User: How does a small binder grip a surface where exposed hydrophobic side chains lie among acidic and basic ones? The target is a DUF4926 domain-containing protein from Candidatus Pacearchaeota, and the binder has 77 residues.

Target sequence: MNTKYKRHQKVKLLQAPDPEDVEYHTENLANEEAAQTTPIEAGMLGEINVILQNGTYHVKILDDKGQELAYAPFDEDSLEAAD

Starting binder: QNKRRRRRRVRFKLRRATLRMLVRAVGNQMGLSEEQLQQLYGMIDEDGYIDMEVDEEVETVDDLVDALYEVVEEIKQ

Folding the sequences together gives this model.
Amino acid sequence: MNTKYKRHQKVKLLQAPDPEDVEYHTENLANEEAAQTTPIEAGMLGEINVILQNGTYHVKILDDKGQELAYAPFDEDSLEAAD
Amino acid sequence: QNKRRRRRRVRFKLRRATLRMLVRAVGNQMGLSEEQLQQLYGMIDEDGYIDMEVDEEVETVDDLVDALYEVVEEIKQ
């Protein structure tokens, strides 16, 4: 299987994910309430967590301090390399 | 130095379906059989808790994914 991105690769979101698919992970965040209300938008940075199937990726989305904010799936057309 | 393995029971703020998807993705990447994948699925209970025998605490999704790769390596031995 050929994949465009690899695990831990830095990426930029080209599209906002479906909000229903976003899973906020608050255990590592300084402010749990702020994390749950932060919209995930195009232009935010992420890191490939796991390569799924058919050009889909589970992505760790980062806040403006580089801390993990949320996870969501993205197809490869919704991402671009940020390295 | 021999690392001490402990059984850990953790719950992540991820859906059970997401956890199963991650297990399948890691297992497929590492070439596990369907029987071996079922062994990994057994680490995820009905309530979304994960029981793992690992050297370190598993607190984040990053820790979980790292631990999955490690467990898969041991299953293949």

Reply: It has to cover the nonpolar patches while giving polar groups partners to replace the water they lose. Here the site includes target Val50, Leu52, His58 and Tyr71 on strands, with Arg7, Glu23 and Lys60 among the charged residues. All structures and binding effects here are computed, and only experiments could confirm them.

User: The first step is Val61Met/Val72Ala. Binder Val61 rests against target His25 and Tyr71, while Val72 has no steady partner. Is this variant predicted to bind worse than the start?

Reply: No, better, and it becomes the parent sequence. Met61 keeps target Tyr71 and trades His25 for Asn49. Ala72 makes no lasting contact, and binder Lys13 and Tyr69 lose theirs. Methionine's flexible reach may suit this spot, though neither substitution is tested alone.

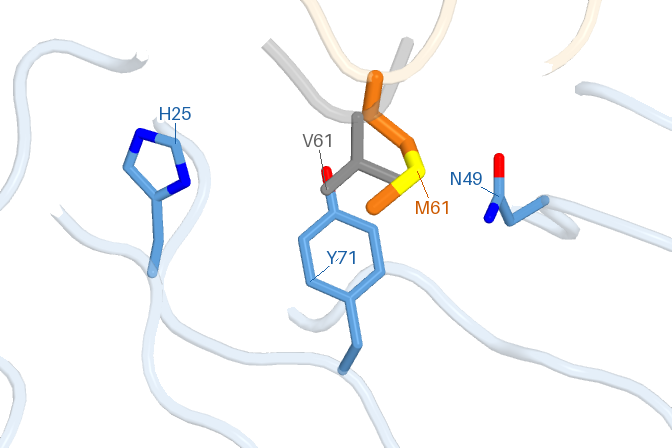
Val61Met beside target His25, Asn49 and Tyr71, with the old side chain gray, the new one orange and target residues blue. Here and below, any dashes link polar atoms that lie close in one sampled model; the discussion ignores those that don't recur across predictions.

User: Next is Arg11Ser/Phe12Asn/Arg15Asn/Val65Trp. Binder Arg11 and Phe12 lack steady contacts, Arg15 bonds to target Glu23 and the Glu20 backbone, and Val65 meets target Arg7 and Val50. Would the predictions favor keeping it?

Reply: No, predicted binding declines sharply, and the binder cannot be placed reliably. Asparagine lacks arginine's charge and reach, and tryptophan may crowd the valine's site, but the cause is unresolved.

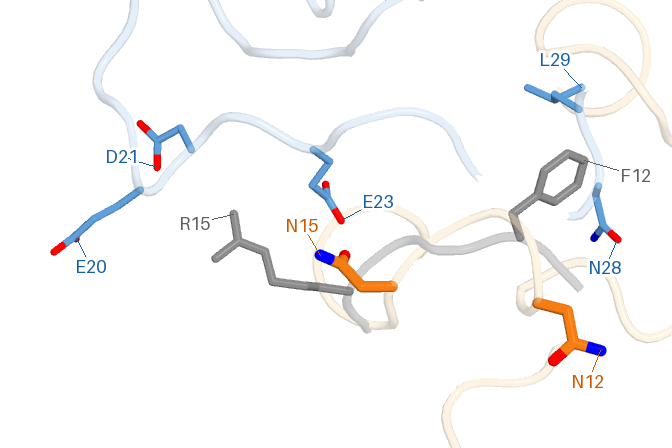
Arg15Asn and Phe12Asn overlaid on the earlier pose, near target Glu20, Asp21, Glu23, Asn28 and Leu29.

User: Binder Leu22 lies against target Val50 and His58, and Asp66 forms a salt bridge with target Arg7. Does Leu22Phe/Asp66Thr weaken or strengthen modelled binding?

Reply: It weakens it. Phe22 keeps the same partners, but Thr66 only grazes target Arg7, and binder Met21 and Met61 lose some packing. The missing charge pair is a plausible cost, as is the bulkier ring.

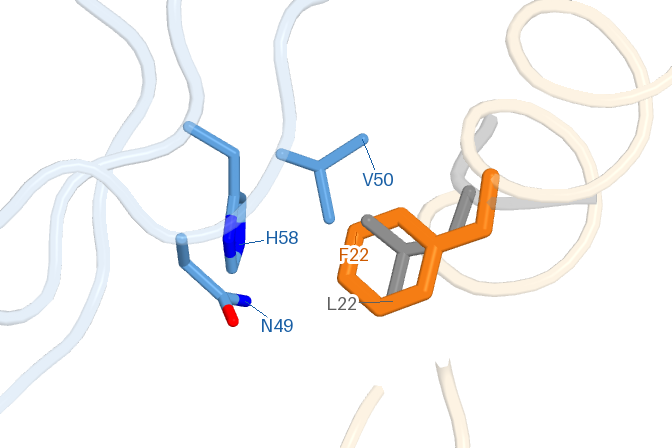
Leu22Phe beside target Asn49, Val50 and His58.

User: Arg15Val/Asp66Leu replaces the binder's partners for target Glu20 and Glu23, and for Arg7. Is predicted binding worse than the parent's?

Reply: Yes, far worse, with no dependable binding arrangement. Neither hydrocarbon side chain can form a salt bridge or hydrogen bond, which probably leaves those target groups unsatisfied.

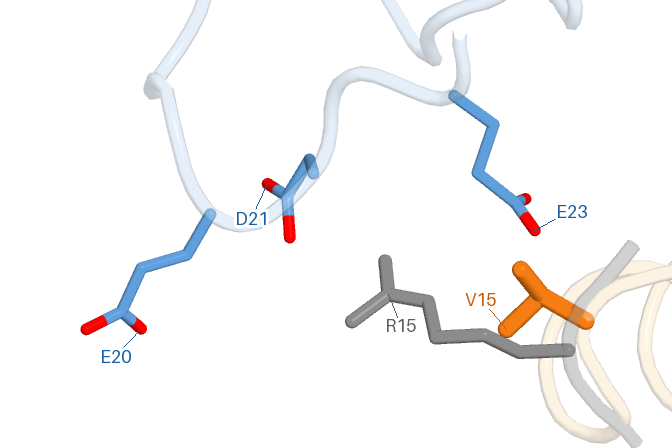
Arg15Val overlaid on the earlier pose, near target Glu20, Asp21 and Glu23.

User: Consider Leu14Ala/Gln29Asn/Glu59Lys/Thr60Ser. Binder Leu14 brushes target Glu23, Gln29 hydrogen-bonds to the target's Ile51 backbone, and the other two have no steady contact. Is it worth adopting?

Reply: Yes, predicted binding improves, making this the parent. Ala14 and Asn29 preserve the old contacts, while Lys59 brushes target His25, and Ser60 target Glu68 and Tyr71. Binder Asp62 regains its starting salt bridge to target Lys60, and packing on target Val50 passes from binder Leu22 to Ala25. Removing an acid near an acidic surface may help, but the credit is shared.

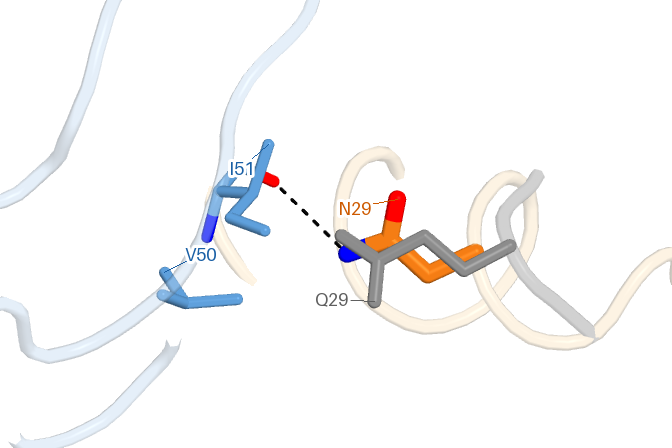
Gln29Asn beside target Val50 and Ile51.

User: What about Asn28Leu/Ser60Thr/Met61Ser/Asp62Glu? Binder Asn28 grazes target Gln53, and Ser60 grazes Glu68 and Tyr71. Met61 contacts target Glu23, His58 and Tyr71, while Asp62 engages Lys60 and Tyr71. Is modelled binding weaker or stronger?

Reply: Much weaker, and the binder shifts. Leu28 finds no partner and Thr60 stays peripheral. Ser61 hydrogen-bonds to target Asn49 and Glu68, while Glu62 keeps Lys60 and reaches His8 but nears the like-charged Glu47. The binder's first helix loses packing against target Val50, Leu52 and His58, which the new polar bonds apparently cannot replace.

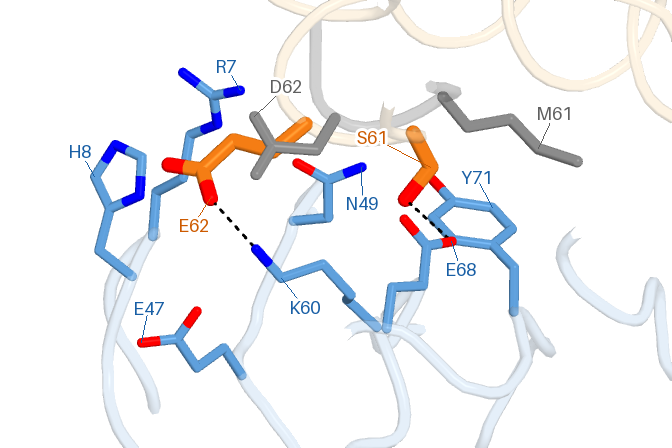
Asp62Glu and Met61Ser among target Arg7, His8, Glu47, Asn49, Lys60, Glu68 and Tyr71.

User: In Gly42Ser/Lys59Arg, binder Gly42 has no steady partner and Lys59 skims target His25. Is this variant expected to bind worse?

Reply: No, about equally, so the parent stays. Ser42 makes no lasting contact, and Arg59 leans on target Glu27. Exchanging positive side chains at the rim seems to matter little.

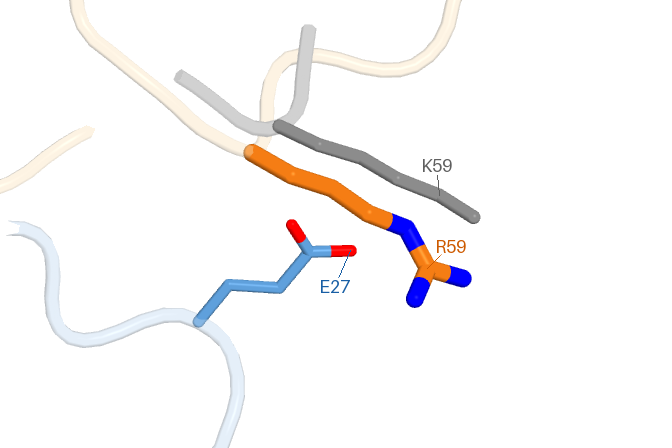
Lys59Arg beside target Glu27.

User: Phe12Tyr/Lys59Thr changes that same lysine and a binder strand residue without steady contacts. Would it be worth keeping?

Reply: Yes, computed binding improves, and this is the new parent. Tyr12 lightly touches target Asn28, and Thr59 skims His25 and Leu29. Such faint contacts do not explain the gain.

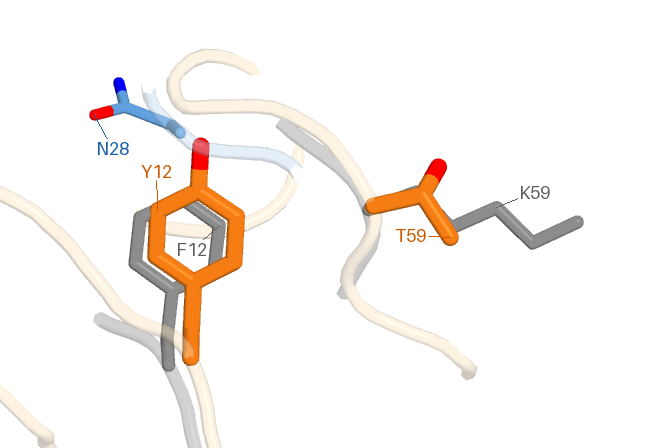
Lys59Thr and Phe12Tyr, with target Asn28.

User: Binder Arg24 just reaches target Gln53, and Asp66 still pairs with target Arg7. Does Arg24Thr/Asp66Thr weaken or strengthen predicted binding?

Reply: It weakens it greatly. Neither threonine holds a contact, and binder Met21, Leu22 and Ala25 lose packing against target Leu52, His58 and Val50, respectively. The salt bridge may help position the whole interface, though Arg24 could matter too.

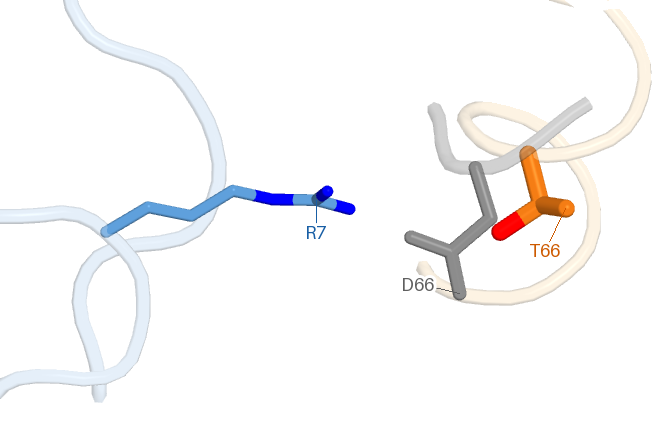
Asp66Thr beside target Arg7.

User: Leu22Phe/Asp66Thr returns on this parent, where binder Leu22 contacts target His58 and Asp66 pairs with Arg7. Is the variant predicted to bind worse?

Reply: Yes, worse again. Phe22 adds target Val50, but binder Ala25 loses it. Thr66 hydrogen-bonds to target Arg7, while binder Tyr69 leaves that arginine. A neutral hydroxyl may be a poor replacement for a carboxylate here.

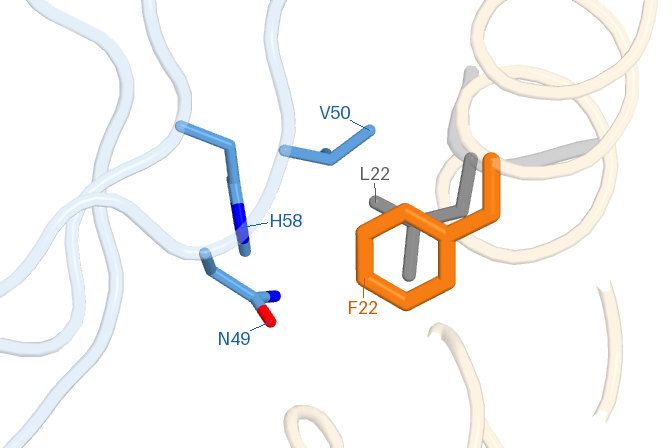
Leu22Phe with target Asn49, Val50 and His58.

User: Next comes Lys13Ser/Met61Lys/Asp62His/Asp66Glu. Binder Lys13 brushes target Asn28, and Met61 contacts Glu23 and Tyr71. Both aspartates pair with target Arg7, and Asp62 also binds Lys60 and Tyr71. Do the predictions support adopting it?

Reply: No, modelled binding falls steeply. Ser13 has no partner, and His62 meets target Asn49, Lys60 and Tyr71 without salt bridges. Glu66 keeps target Arg7 and adds hydrogen bonds to His8 and Asn49. Lys61 pairs with target Glu23, but binder Arg15 loses its hydrogen bonds to that region. The lysine may compete with the arginine, so a new salt bridge need not be a net gain.

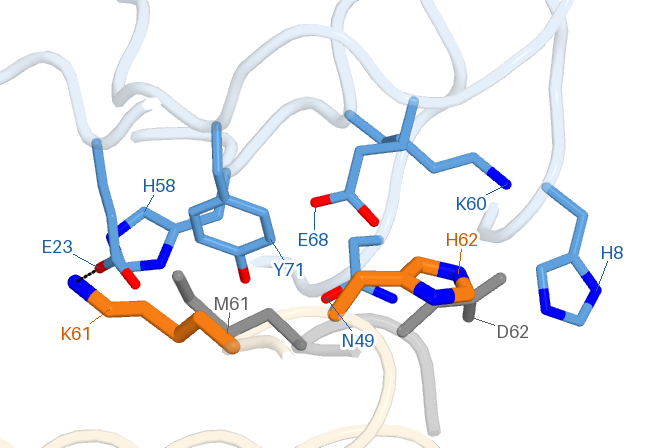
Asp62His and Met61Lys among target His8, Glu23, Asn49, His58, Lys60, Glu68 and Tyr71.

User: And Met21Ile/Thr59Arg/Ser60His/Met61Leu? Binder Met21 spans target Leu52 and His58, Thr59 and Ser60 skim the area around target His25, and Met61 contacts Glu23 and Tyr71. Is predicted binding weakened or strengthened?

Reply: Weakened. Leu61 keeps its partners, Arg59 stays peripheral, and His60 hydrogen-bonds to target His25 and Glu68. However, Ile21 retains only target Leu52, and binder Asp62 and Tyr69 lose target Arg7. Those losses may outweigh the new bonds at the rim.

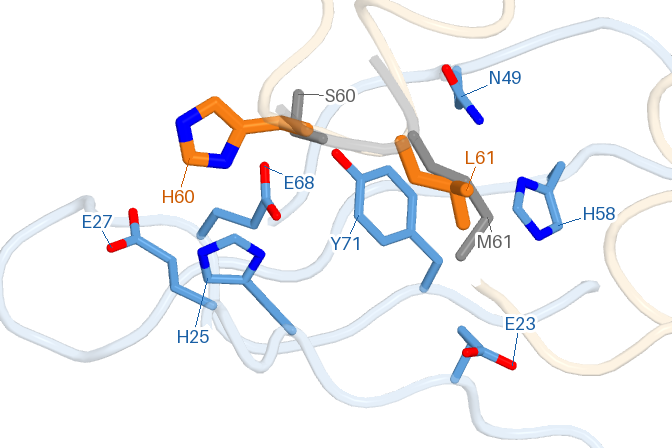
Met61Leu and Ser60His among target Glu23, His25, Glu27, Asn49, His58, Glu68 and Tyr71.

User: Binder Arg15 now bonds to the target's Glu20 and Val22 backbone, to Glu23 and to Glu27. Ala25 sits against target Val50 and Leu52. Is Arg15Asp/Ala25Leu predicted to bind worse?

Reply: Yes, much worse, and no trustworthy pose emerges. Aspartate would bring negative charge into an acidic patch, and leucine may not fit where alanine does. Either could be responsible.

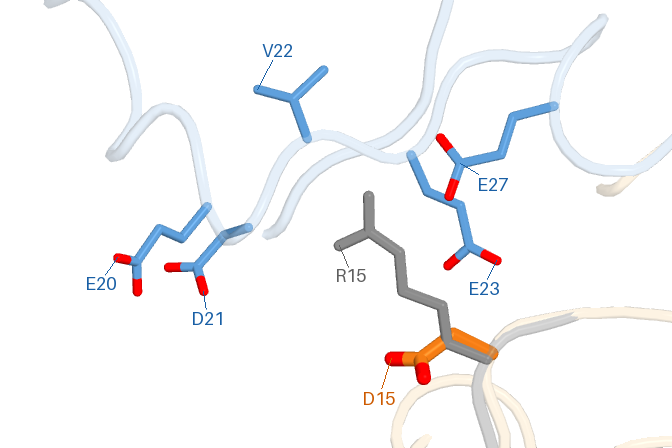
Arg15Asp overlaid on the earlier pose, near target Glu20, Asp21, Val22, Glu23 and Glu27.

User: In Ala14Gly/Thr59Lys/Glu74Asp/Lys76Leu, binder Ala14 grazes target Glu23 and Asn28, Thr59 grazes His25 and Leu29, and the others lack steady contacts. Would it be worth keeping?

Reply: No, expected binding declines. Lys59 brushes target His25 and Glu27, and the other new residues hold no contact. Binder Arg15 loses its backbone hydrogen bond to target Glu23, perhaps because the neighboring glycine loosens the loop, and binder Val65 loses target Asn49.

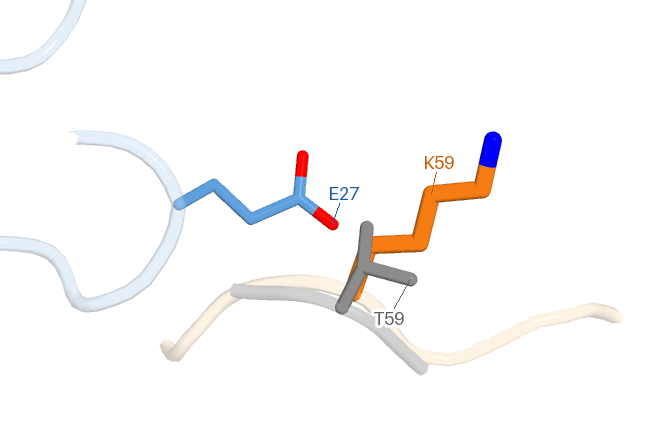
Thr59Lys beside target Glu27.

User: Binder Ser60 lightly touches target His25, Glu68 and Tyr71, and Asp66 pairs with Arg7. Does Ser60Glu/Asp66Thr weaken or strengthen computed binding?

Reply: It weakens it severely. The binder moves, neither new residue holds a contact, and the first helix loses packing against target Val50, Leu52 and His58. Repulsion from target Glu68 may compound the loss of the salt bridge.

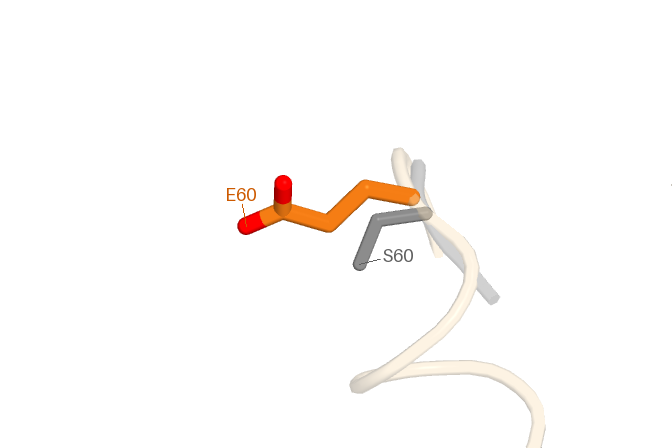
Ser60Glu, with the old binder overlaid on the new pose and no target residue close enough to draw.

User: Binder Met21 covers target Leu52 and His58, and Val65 meets target Arg7, Asn49 and Val50. Is Met21Ile/Val65Thr worse in the predictions?

Reply: Yes, far worse. Ile21 keeps only target His58, while Thr65 keeps Arg7 and hydrogen-bonds to Asn49 but loses Val50. In both its appearances, isoleucine fails to span methionine's partners. Threonine has valine's shape, but its hydroxyl probably suits this nonpolar contact poorly.

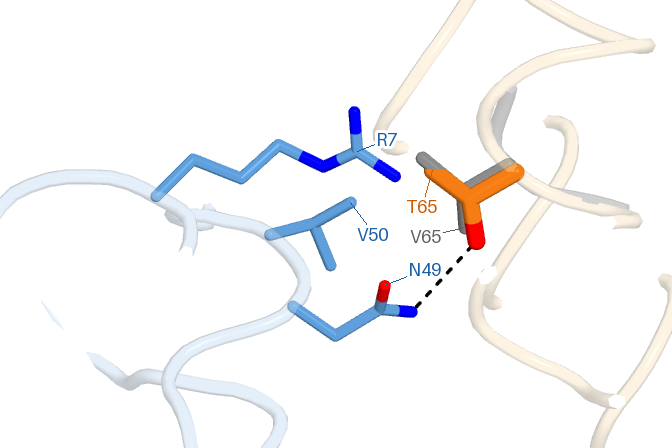
Val65Thr beside target Arg7, Asn49 and Val50.

User: Take Asn2Arg/Ser60Thr/Met61Val/Ile75Met. Binder Asn2 and Ile75 have no steady partners, Ser60 skims target His25, Glu68 and Tyr71, and Met61 contacts Glu23 and Tyr71. Is it worth adopting?

Reply: No, predicted binding drops heavily. Arg2 and Met75 find no partners, Thr60 presses against target Glu68, and Val61 keeps only Tyr71. Binder Asp62 loses its backbone bond to target Tyr71 and approaches Glu47. Restoring the starting residues at 60 and 61 may seat this helix less well.

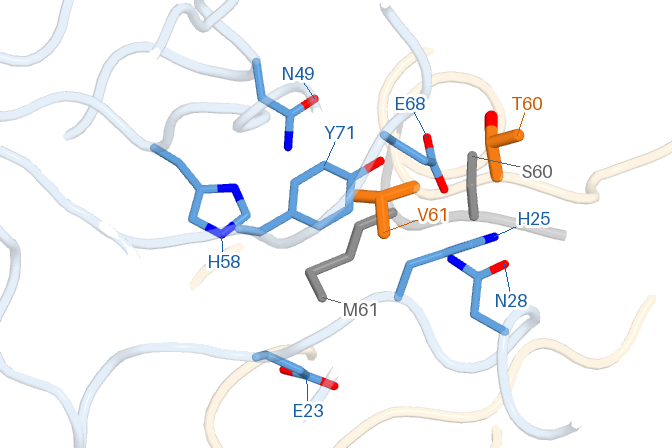
Met61Val and Ser60Thr among target Glu23, His25, Asn28, Asn49, His58, Glu68 and Tyr71.

User: Which design comes out best, and what does this target want?

Reply: The parent that gained Phe12Tyr/Lys59Thr is predicted to bind far better than the start, with a confidently modelled interface. Overall it carries Phe12Tyr/Leu14Ala/Gln29Asn/Glu59Thr/Thr60Ser/Val61Met/Val72Ala.

Final binder: QNKRRRRRRVRYKARRATLRMLVRAVGNNMGLSEEQLQQLYGMIDEDGYIDMEVDEEVTSMDDLVDALYEVAEEIKQ

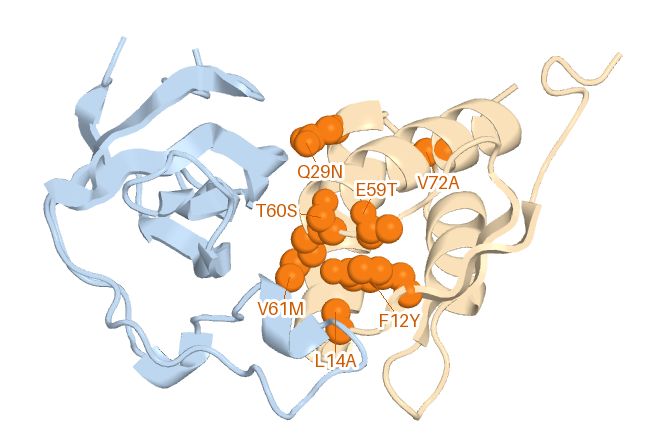
The final complex, with the target pale blue, the binder pale orange and side chains that differ from the start as orange spheres.

Since substitutions always come in groups, preferences at individual positions are inferences. The predictions favor a long, positive Arg15 on the binder, facing the target's acidic stretch from Glu20 to Glu27, with binder Thr18 hydrogen-bonding to target Glu23. They favor flexible Met21, aliphatic Leu22 and small Ala25 over target Val50, Leu52 and His58, with binder Asn29 bonding to the target's Ile51 backbone.

On the binder's last helix, they favor Met61 against target Glu23 and Tyr71, nonpolar Val65 against target Val50, and Tyr69 against target Arg7. Short acids suit binder positions 62 and 66, where both pair with target Arg7 and Asp62 also reaches Lys60. A small serine at binder position 60 is favored just before this helix.

The predictions argue against replacing Arg15, neutralizing either aspartate, adding bulk or polarity at the binder's hydrophobic contacts, or placing an acid near target Glu68. New polar bonds do not appear to repay the loss of these central contacts.